User: A tyrosine on a strand, flanked by other tyrosines, marks this site on a Vibrio transglycosylase SLT domain-containing protein. The binder is a 78-residue minibinder.

The target, possibly one domain of the protein: MVRYSIALMLTLWTSGAFAMPPSLYREVAYEVGIPSQALYALALTESATRLNDGSVKPWPWTLNVKGKGYYYANQKAACTALKQTLKRTSSVDVGLAQVNWYWHKQGFNSPCALLDPKTNLTYASGLLKKAFQNKKHWGKAAGAYHRPAGGPLAFRYQQRFELHLHSLVR

The starting design: DEEEEEDEELFKKFKKLFKEFKKSGGKLSEEKMKELVKLADEISTRNAKKGKPMPKEVLEVIQFIMKNPEKFYDKEDF

Predicted structure:
Amino acid sequence: MVRYSIALMLTLWTSGAFAMPPSLYREVAYEVGIPSQALYALALTESATRLNDGSVKPWPWTLNVKGKGYYYANQKAACTALKQTLKRTSSVDVGLAQVNWYWHKQGFNSPCALLDPKTNLTYASGLLKKAFQNKKHWGKAAGAYHRPAGGPLAFRYQQRFELHLHSLVR
Amino acid sequence: DEEEEEDEELFKKFKKLFKEFKKSGGKLSEEKMKELVKLADEISTRNAKKGKPMPKEVLEVIQFIMKNPEKFYDKEDF
């Protein structure tokens, strides 16, 4: 009894405790009405970077320009860089969920709004929720978030997203 | 050209502080660390404008900041 109960508790406890997304993702996901694990898996797929200790963390001050990632120490530095980059091209993916400025600029007064972690995640959560309503599957929704036209690129994105999602849920 | 020479001079300035950063194990004075970060952000921005990737040394400085939140940015749980 005690030995069996302890082993079962450790398995369930460690699985649950290690699967909890950071509080901002839980807050935003609750407000929008999506699973926080899906939102965190999206951010991991979009903006994760490897830290010196080998851990992986999404980073809000991330720009992607034509497939190349650029990372900044803080929001102010990223905002300066974003404004400079937009003088040349409007197709820039911004922030934790890599929201594309060209496609989504109508929703914002300033491109630097997308560098705010909560603003970025709230907007991306709405997009992911809408994709789920169509696809009825979170992995397929993530693929559509990345590439609405579908195809091999959407499926590869879905696979990466599902790796992250499965690591967060039991 | 003139822009290319400016970029090279900027990177040389960065590399001097980066060498000191590596030699000290990341223990630069606050002033030098702020300057190193400023140079890293500027190089990243200039490379972004040209479609060039971040230099590996620049990325290393930013990754150090990501790991040491209390020294460089507000504590946000993201």

How do they meet?

Model: All structures and outcomes here are computed, with effects on binding inferred from modelled complexes rather than measured. That tyrosine, target Y71, touches binder M54, L59, I62 and M66. The binder's second helix lies along target Y70, Y72, A77 and A81, and its tail reaches target W59, P60 and W61. Each design is made from the best so far, the incumbent, and compared with it.

User: What does I62L do?

Model: The predicted effect is strongly negative. Binder I62, in the third helix, rests against target Y71, and with leucine the complex cannot be modelled reliably. Leucine is equally large but branches farther from the backbone, so shape may matter here.

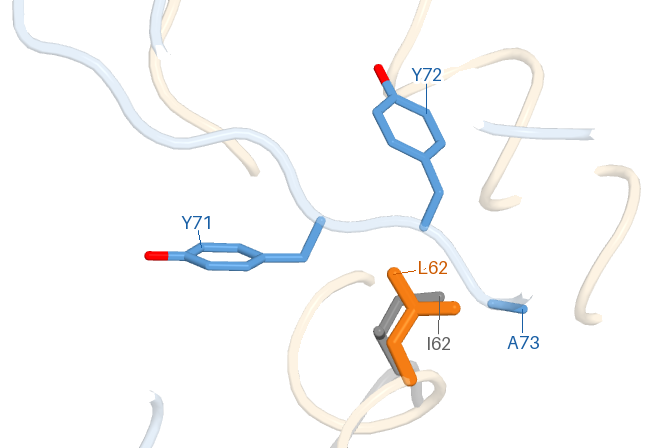
I62L overlaid on the earlier pose, with the old side chain gray, the new one orange and target Y71, Y72 and A73 blue. These views use one predicted model apiece and draw its polar contacts as dashes; the discussion ignores those that don't recur across predictions.

User: How about K52R/M54L/D77N?

Model: It comes out far behind in the prediction. These are all binder loop positions. In the incumbent, K52 makes a backbone hydrogen bond to target Y70, M54 touches target Y70 and Y71, and D77 hydrogen-bonds to target S23 and L24. The new design has no dependable placement, and no single mutation can be blamed.

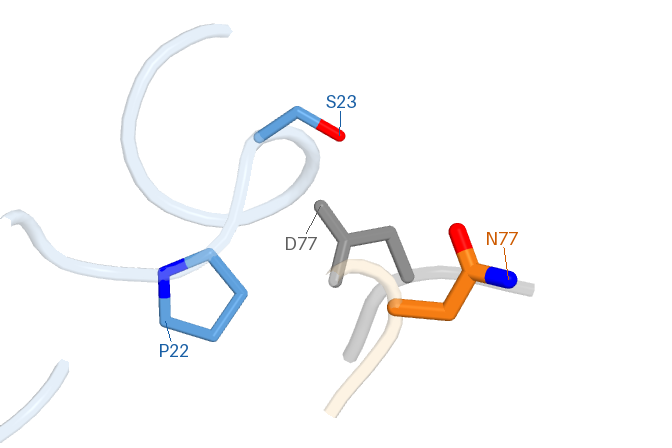
D77N beside target P22 and S23.

User: And K15M/I62L/D77N?

Model: This design also falls far behind in the prediction, with its position on the target uncertain. Binder K15, in the first helix, has no consistent target contact to lose. I62L is damaging alone and could account for the result, leaving the effects of K15M and D77N unknown.

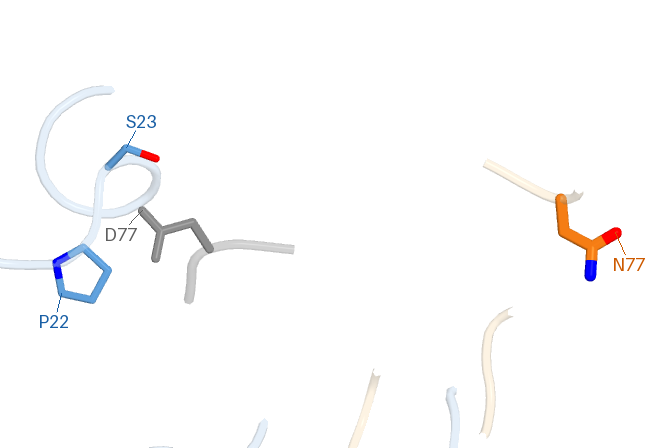
D77N overlaid on the earlier pose, near target P22 and S23.

User: What happens with E6K/K23A/D41N?

Model: The predicted effect is positive, and this becomes the incumbent, with all three mutations carried forward. Binder N41, in the second helix, keeps aspartate's contacts with target Y72 and A77 and adds a hydrogen bond to the backbone of target A73. In the tail, binder F78 gains target P117, while binder D77 loses target P22 and its bond to the S23 backbone.

An amide can donate a hydrogen bond where a carboxylate cannot, which may explain the gain. Binder positions 6 and 23 make no lasting target contact before or after, but no design isolates D41N, so the credit stays shared.

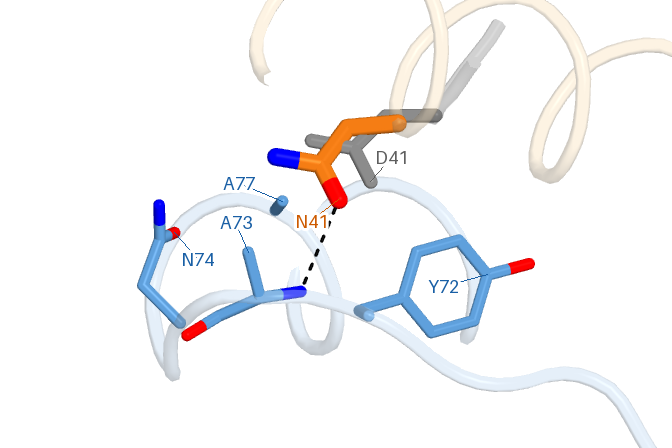
D41N with target Y72, A73, N74 and A77.

User: Where does N41M/T45M/M66F land?

Model: Far behind in the prediction, without a trustworthy pose. Methionine cannot reproduce binder N41's hydrogen bond, T45M lengthens a side chain facing target A81, and M66F puts a ring where methionine meets target L51, W59 and Y71. Any of these could contribute.

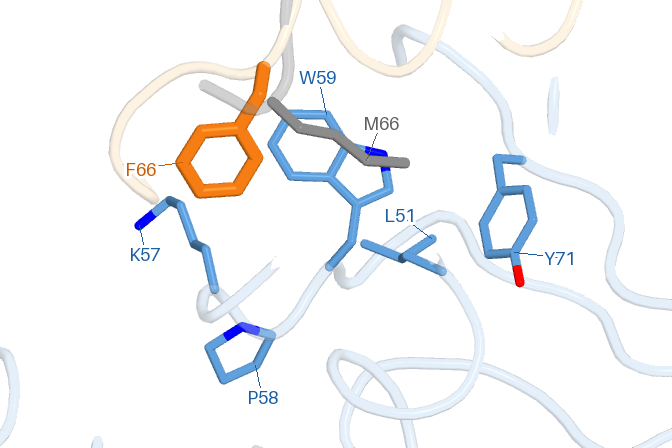
M66F overlaid on the earlier pose, among target L51, K57, P58, W59 and Y71.

User: What about M66F alone?

Model: Its predicted effect is strongly negative. The ring, on the binder's third helix, keeps methionine's partners and adds target T49. Binder Q63 gains a hydrogen bond to that threonine, while binder D77 loses its backbone bond with target L24. These contacts do not explain so large a drop, though a rigid ring may fit less comfortably than flexible methionine.

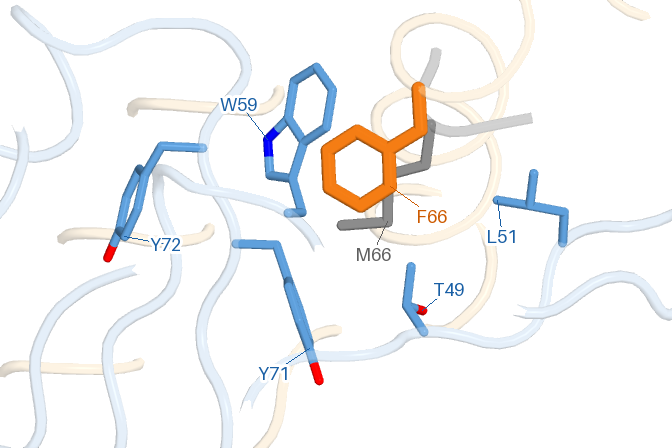
M66F among target T49, L51, W59, Y71 and Y72.

User: And M66V?

Model: Valine comes out far behind in the prediction too. It touches target T49 and W59 but loses L51 and Y71, and the binder shifts. New contacts form with target T80 and A73, but binder N41 loses target A77 and its hydrogen bond to A73, and binder S44 loses its bond to target Y72. Valine is probably too short to span the patch as methionine does.

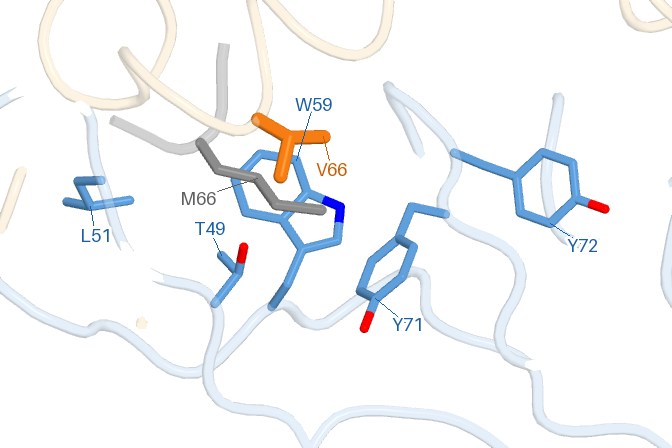
M66V with target T49, L51, W59, Y71 and Y72.

User: What does Q63G do?

Model: It has a large negative predicted effect. Binder Q63 only grazes target L51 and N52, so lost contacts hardly explain why the glycine design has no reliable pose. Glycine may loosen the third helix, which also carries binder I62 and M66.

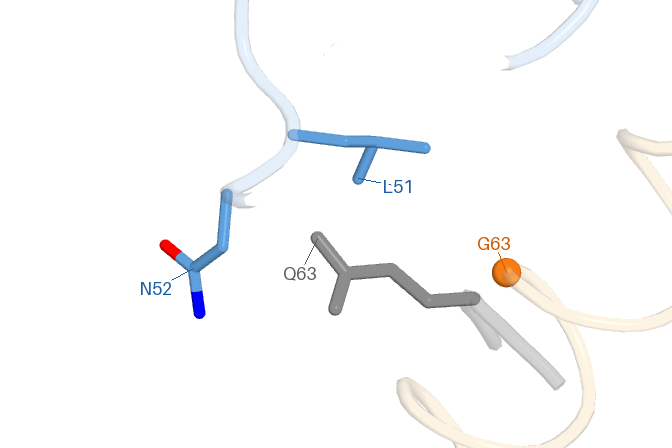
Q63G near target L51 and N52.

User: How does F78L fare?

Model: It comes out behind in the prediction. F78, the binder's terminal residue, lies against target W59, P60, W61 and P117, whereas leucine merely brushes W61. Binder I65 also loses target W59, and binder D77 loses its backbone bond with target L24. Tryptophan and proline rings often pair well with aromatic side chains, which may favor phenylalanine.

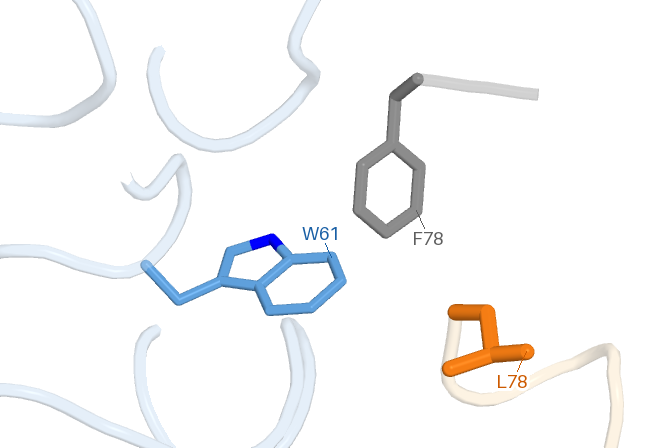
F78L beside target W61, with the old binder overlaid on the new pose.

User: What about T45E?

Model: The predicted effect is negative, and large. Binder T45 touches target A81, while glutamate instead meets target A77 and forms a salt bridge with target K76. Contacts appear with target T80 and S23, but binder N41 loses target A73 and A77, and binder S44 no longer hydrogen-bonds to target Y72. The salt bridge seems to come at the cost of the second helix's fit.

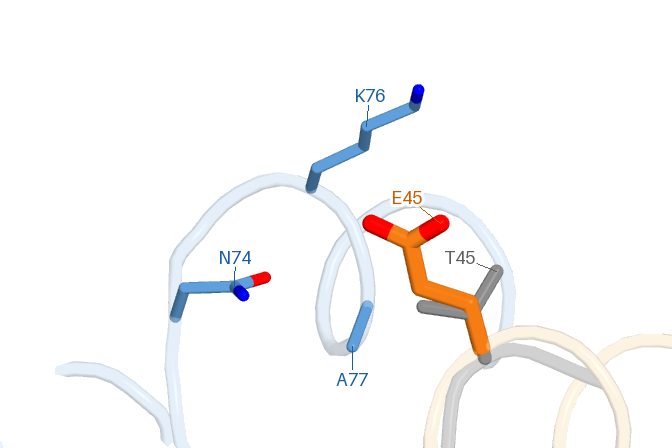
T45E near target N74, K76 and A77, with the old binder overlaid on the new pose.

User: And F78V?

Model: This design ends up behind in the prediction. Valine keeps target P60 and P117 but loses W59 and W61. Binder Y73 also parts from target W61, and binder D77's backbone bond with target L24 disappears. As with leucine, a smaller aliphatic group appears unable to replace the ring.

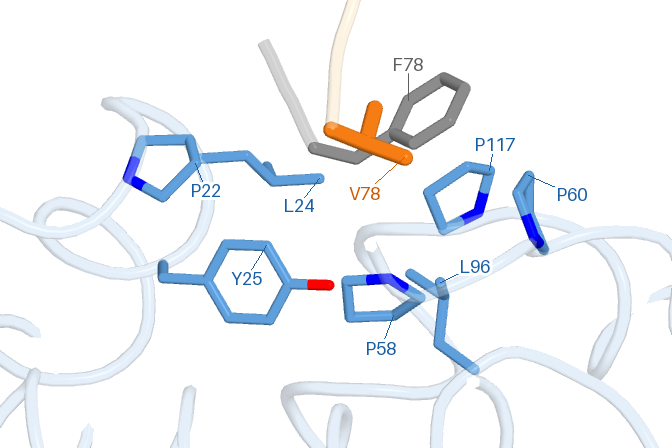
F78V among target P22, L24, Y25, P58, P60, L96 and P117.

User: What comes of L59F?

Model: It comes out about level in the prediction, so the incumbent keeps leucine. At this third-helix position, phenylalanine retains target Y71 and adds T49, and binder D77 regains target P22. There seems to be room for a ring, but the added contacts bring no clear advantage.

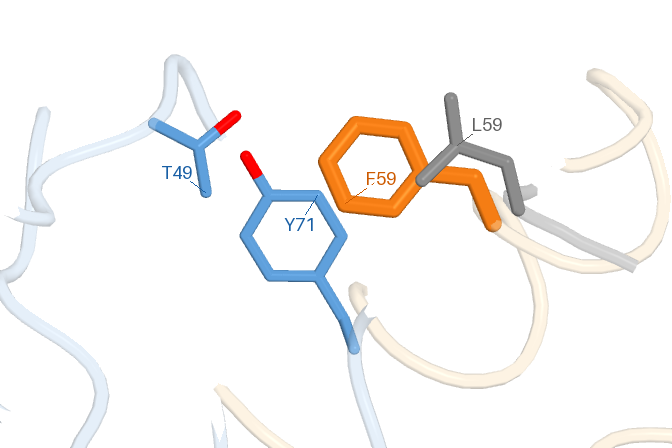
L59F beside target T49 and Y71.

User: How about M66P?

Model: The predicted effect is strongly negative, and the binder's placement becomes uncertain. Proline lacks methionine's reach toward target L51, W59 and Y71. It also has no backbone amide hydrogen, so it may disturb the helix.

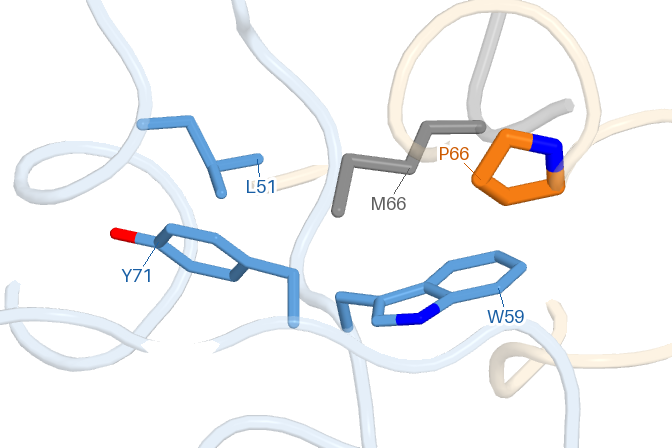
M66P overlaid on the earlier pose, near target L51, W59 and Y71.

User: What does A48L do?

Model: It comes out ahead in the prediction and becomes the incumbent. Binder A48, in the second helix, touches target Y70, and leucine keeps that contact while reaching target V65 and T85. Backbone hydrogen bonds from binder positions 48 and 49 to target R88 are lost, but binder T45 now hydrogen-bonds to target Y72, and binder Q63 to target T49. Leucine plausibly fills a largely nonpolar space between the target's strands and helix that alanine leaves open.

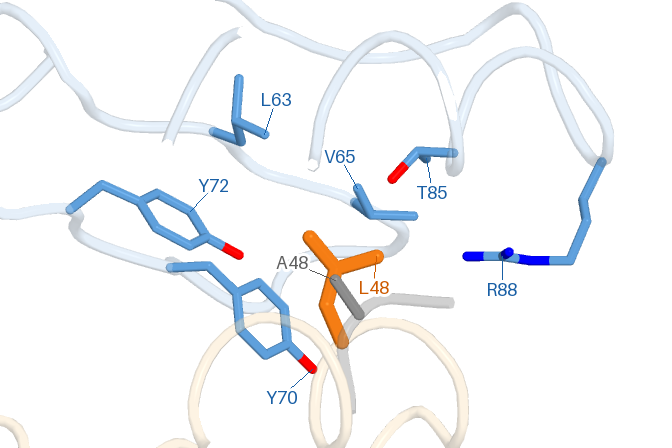
A48L among target L63, V65, Y70, Y72, T85 and R88.

User: And N41L/K52L/L59Q?

Model: That falls far behind the new incumbent in the prediction, with no dependable pose. N41L removes the amide that bonds to target A73, K52L alters the loop residue whose backbone bonds to target Y70, and L59Q makes a contact with target Y71 polar. Their effects cannot be separated.

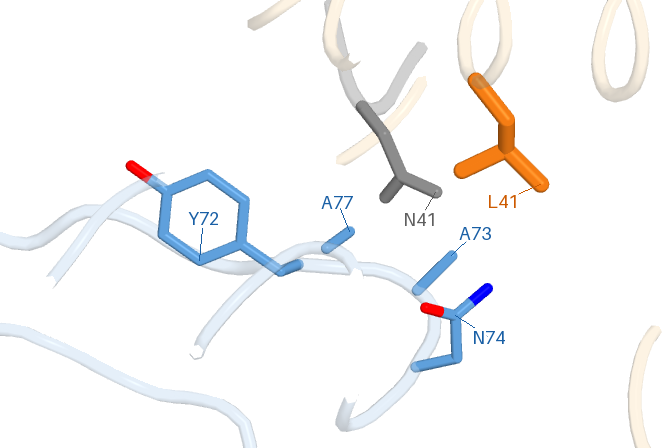
N41L with target Y72, A73, N74 and A77.

User: Which design is best overall?

Model: The one carrying E6K/K23A/D41N/A48L, which comes out far ahead of the start in the prediction and has a confidently modelled interface.

Its sequence: DEEEEKDEELFKKFKKLFKEFKASGGKLSEEKMKELVKLANEISTRNLKKGKPMPKEVLEVIQFIMKNPEKFYDKEDF

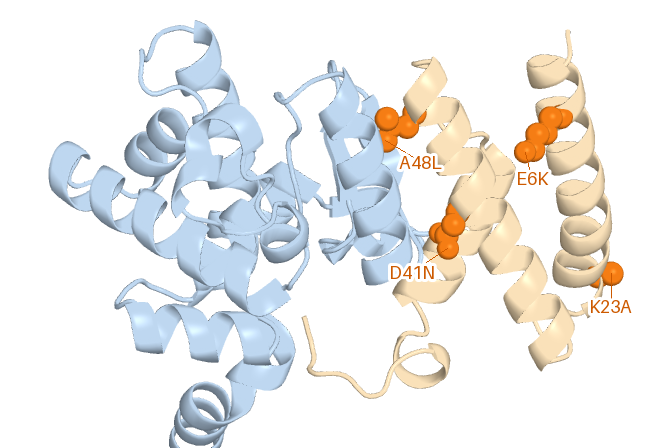
The whole final complex, with the target pale blue, the binder pale orange and the side chains of E6K/K23A/D41N/A48L as orange spheres.

User: What does this target want from a binder?

Model: The predictions favor closely fitted nonpolar side chains around the target's aromatic residues. On the binder, that means leucine at 48 against target V65, Y70 and T85, isoleucine at 62 against target Y71, methionine at 66 spanning target L51, W59 and Y71, and phenylalanine at 78 against target W59, P60 and P117. Binder position 59 accepts leucine or phenylalanine.

They also favor compact polar residues on the second helix, where binder N41, S44 and T45 hydrogen-bond to target Y72 or the A73 backbone, although N41 is changed only alongside other residues and S44 is never varied.

The binder changes they disfavor are leucine at 62, glycine at 63, phenylalanine, valine or proline at 66, smaller aliphatic residues at 78, and glutamate at 45. An added contact, even a salt bridge, does not by itself improve predicted binding, so each mutation should be judged together with what the rest of the interface loses.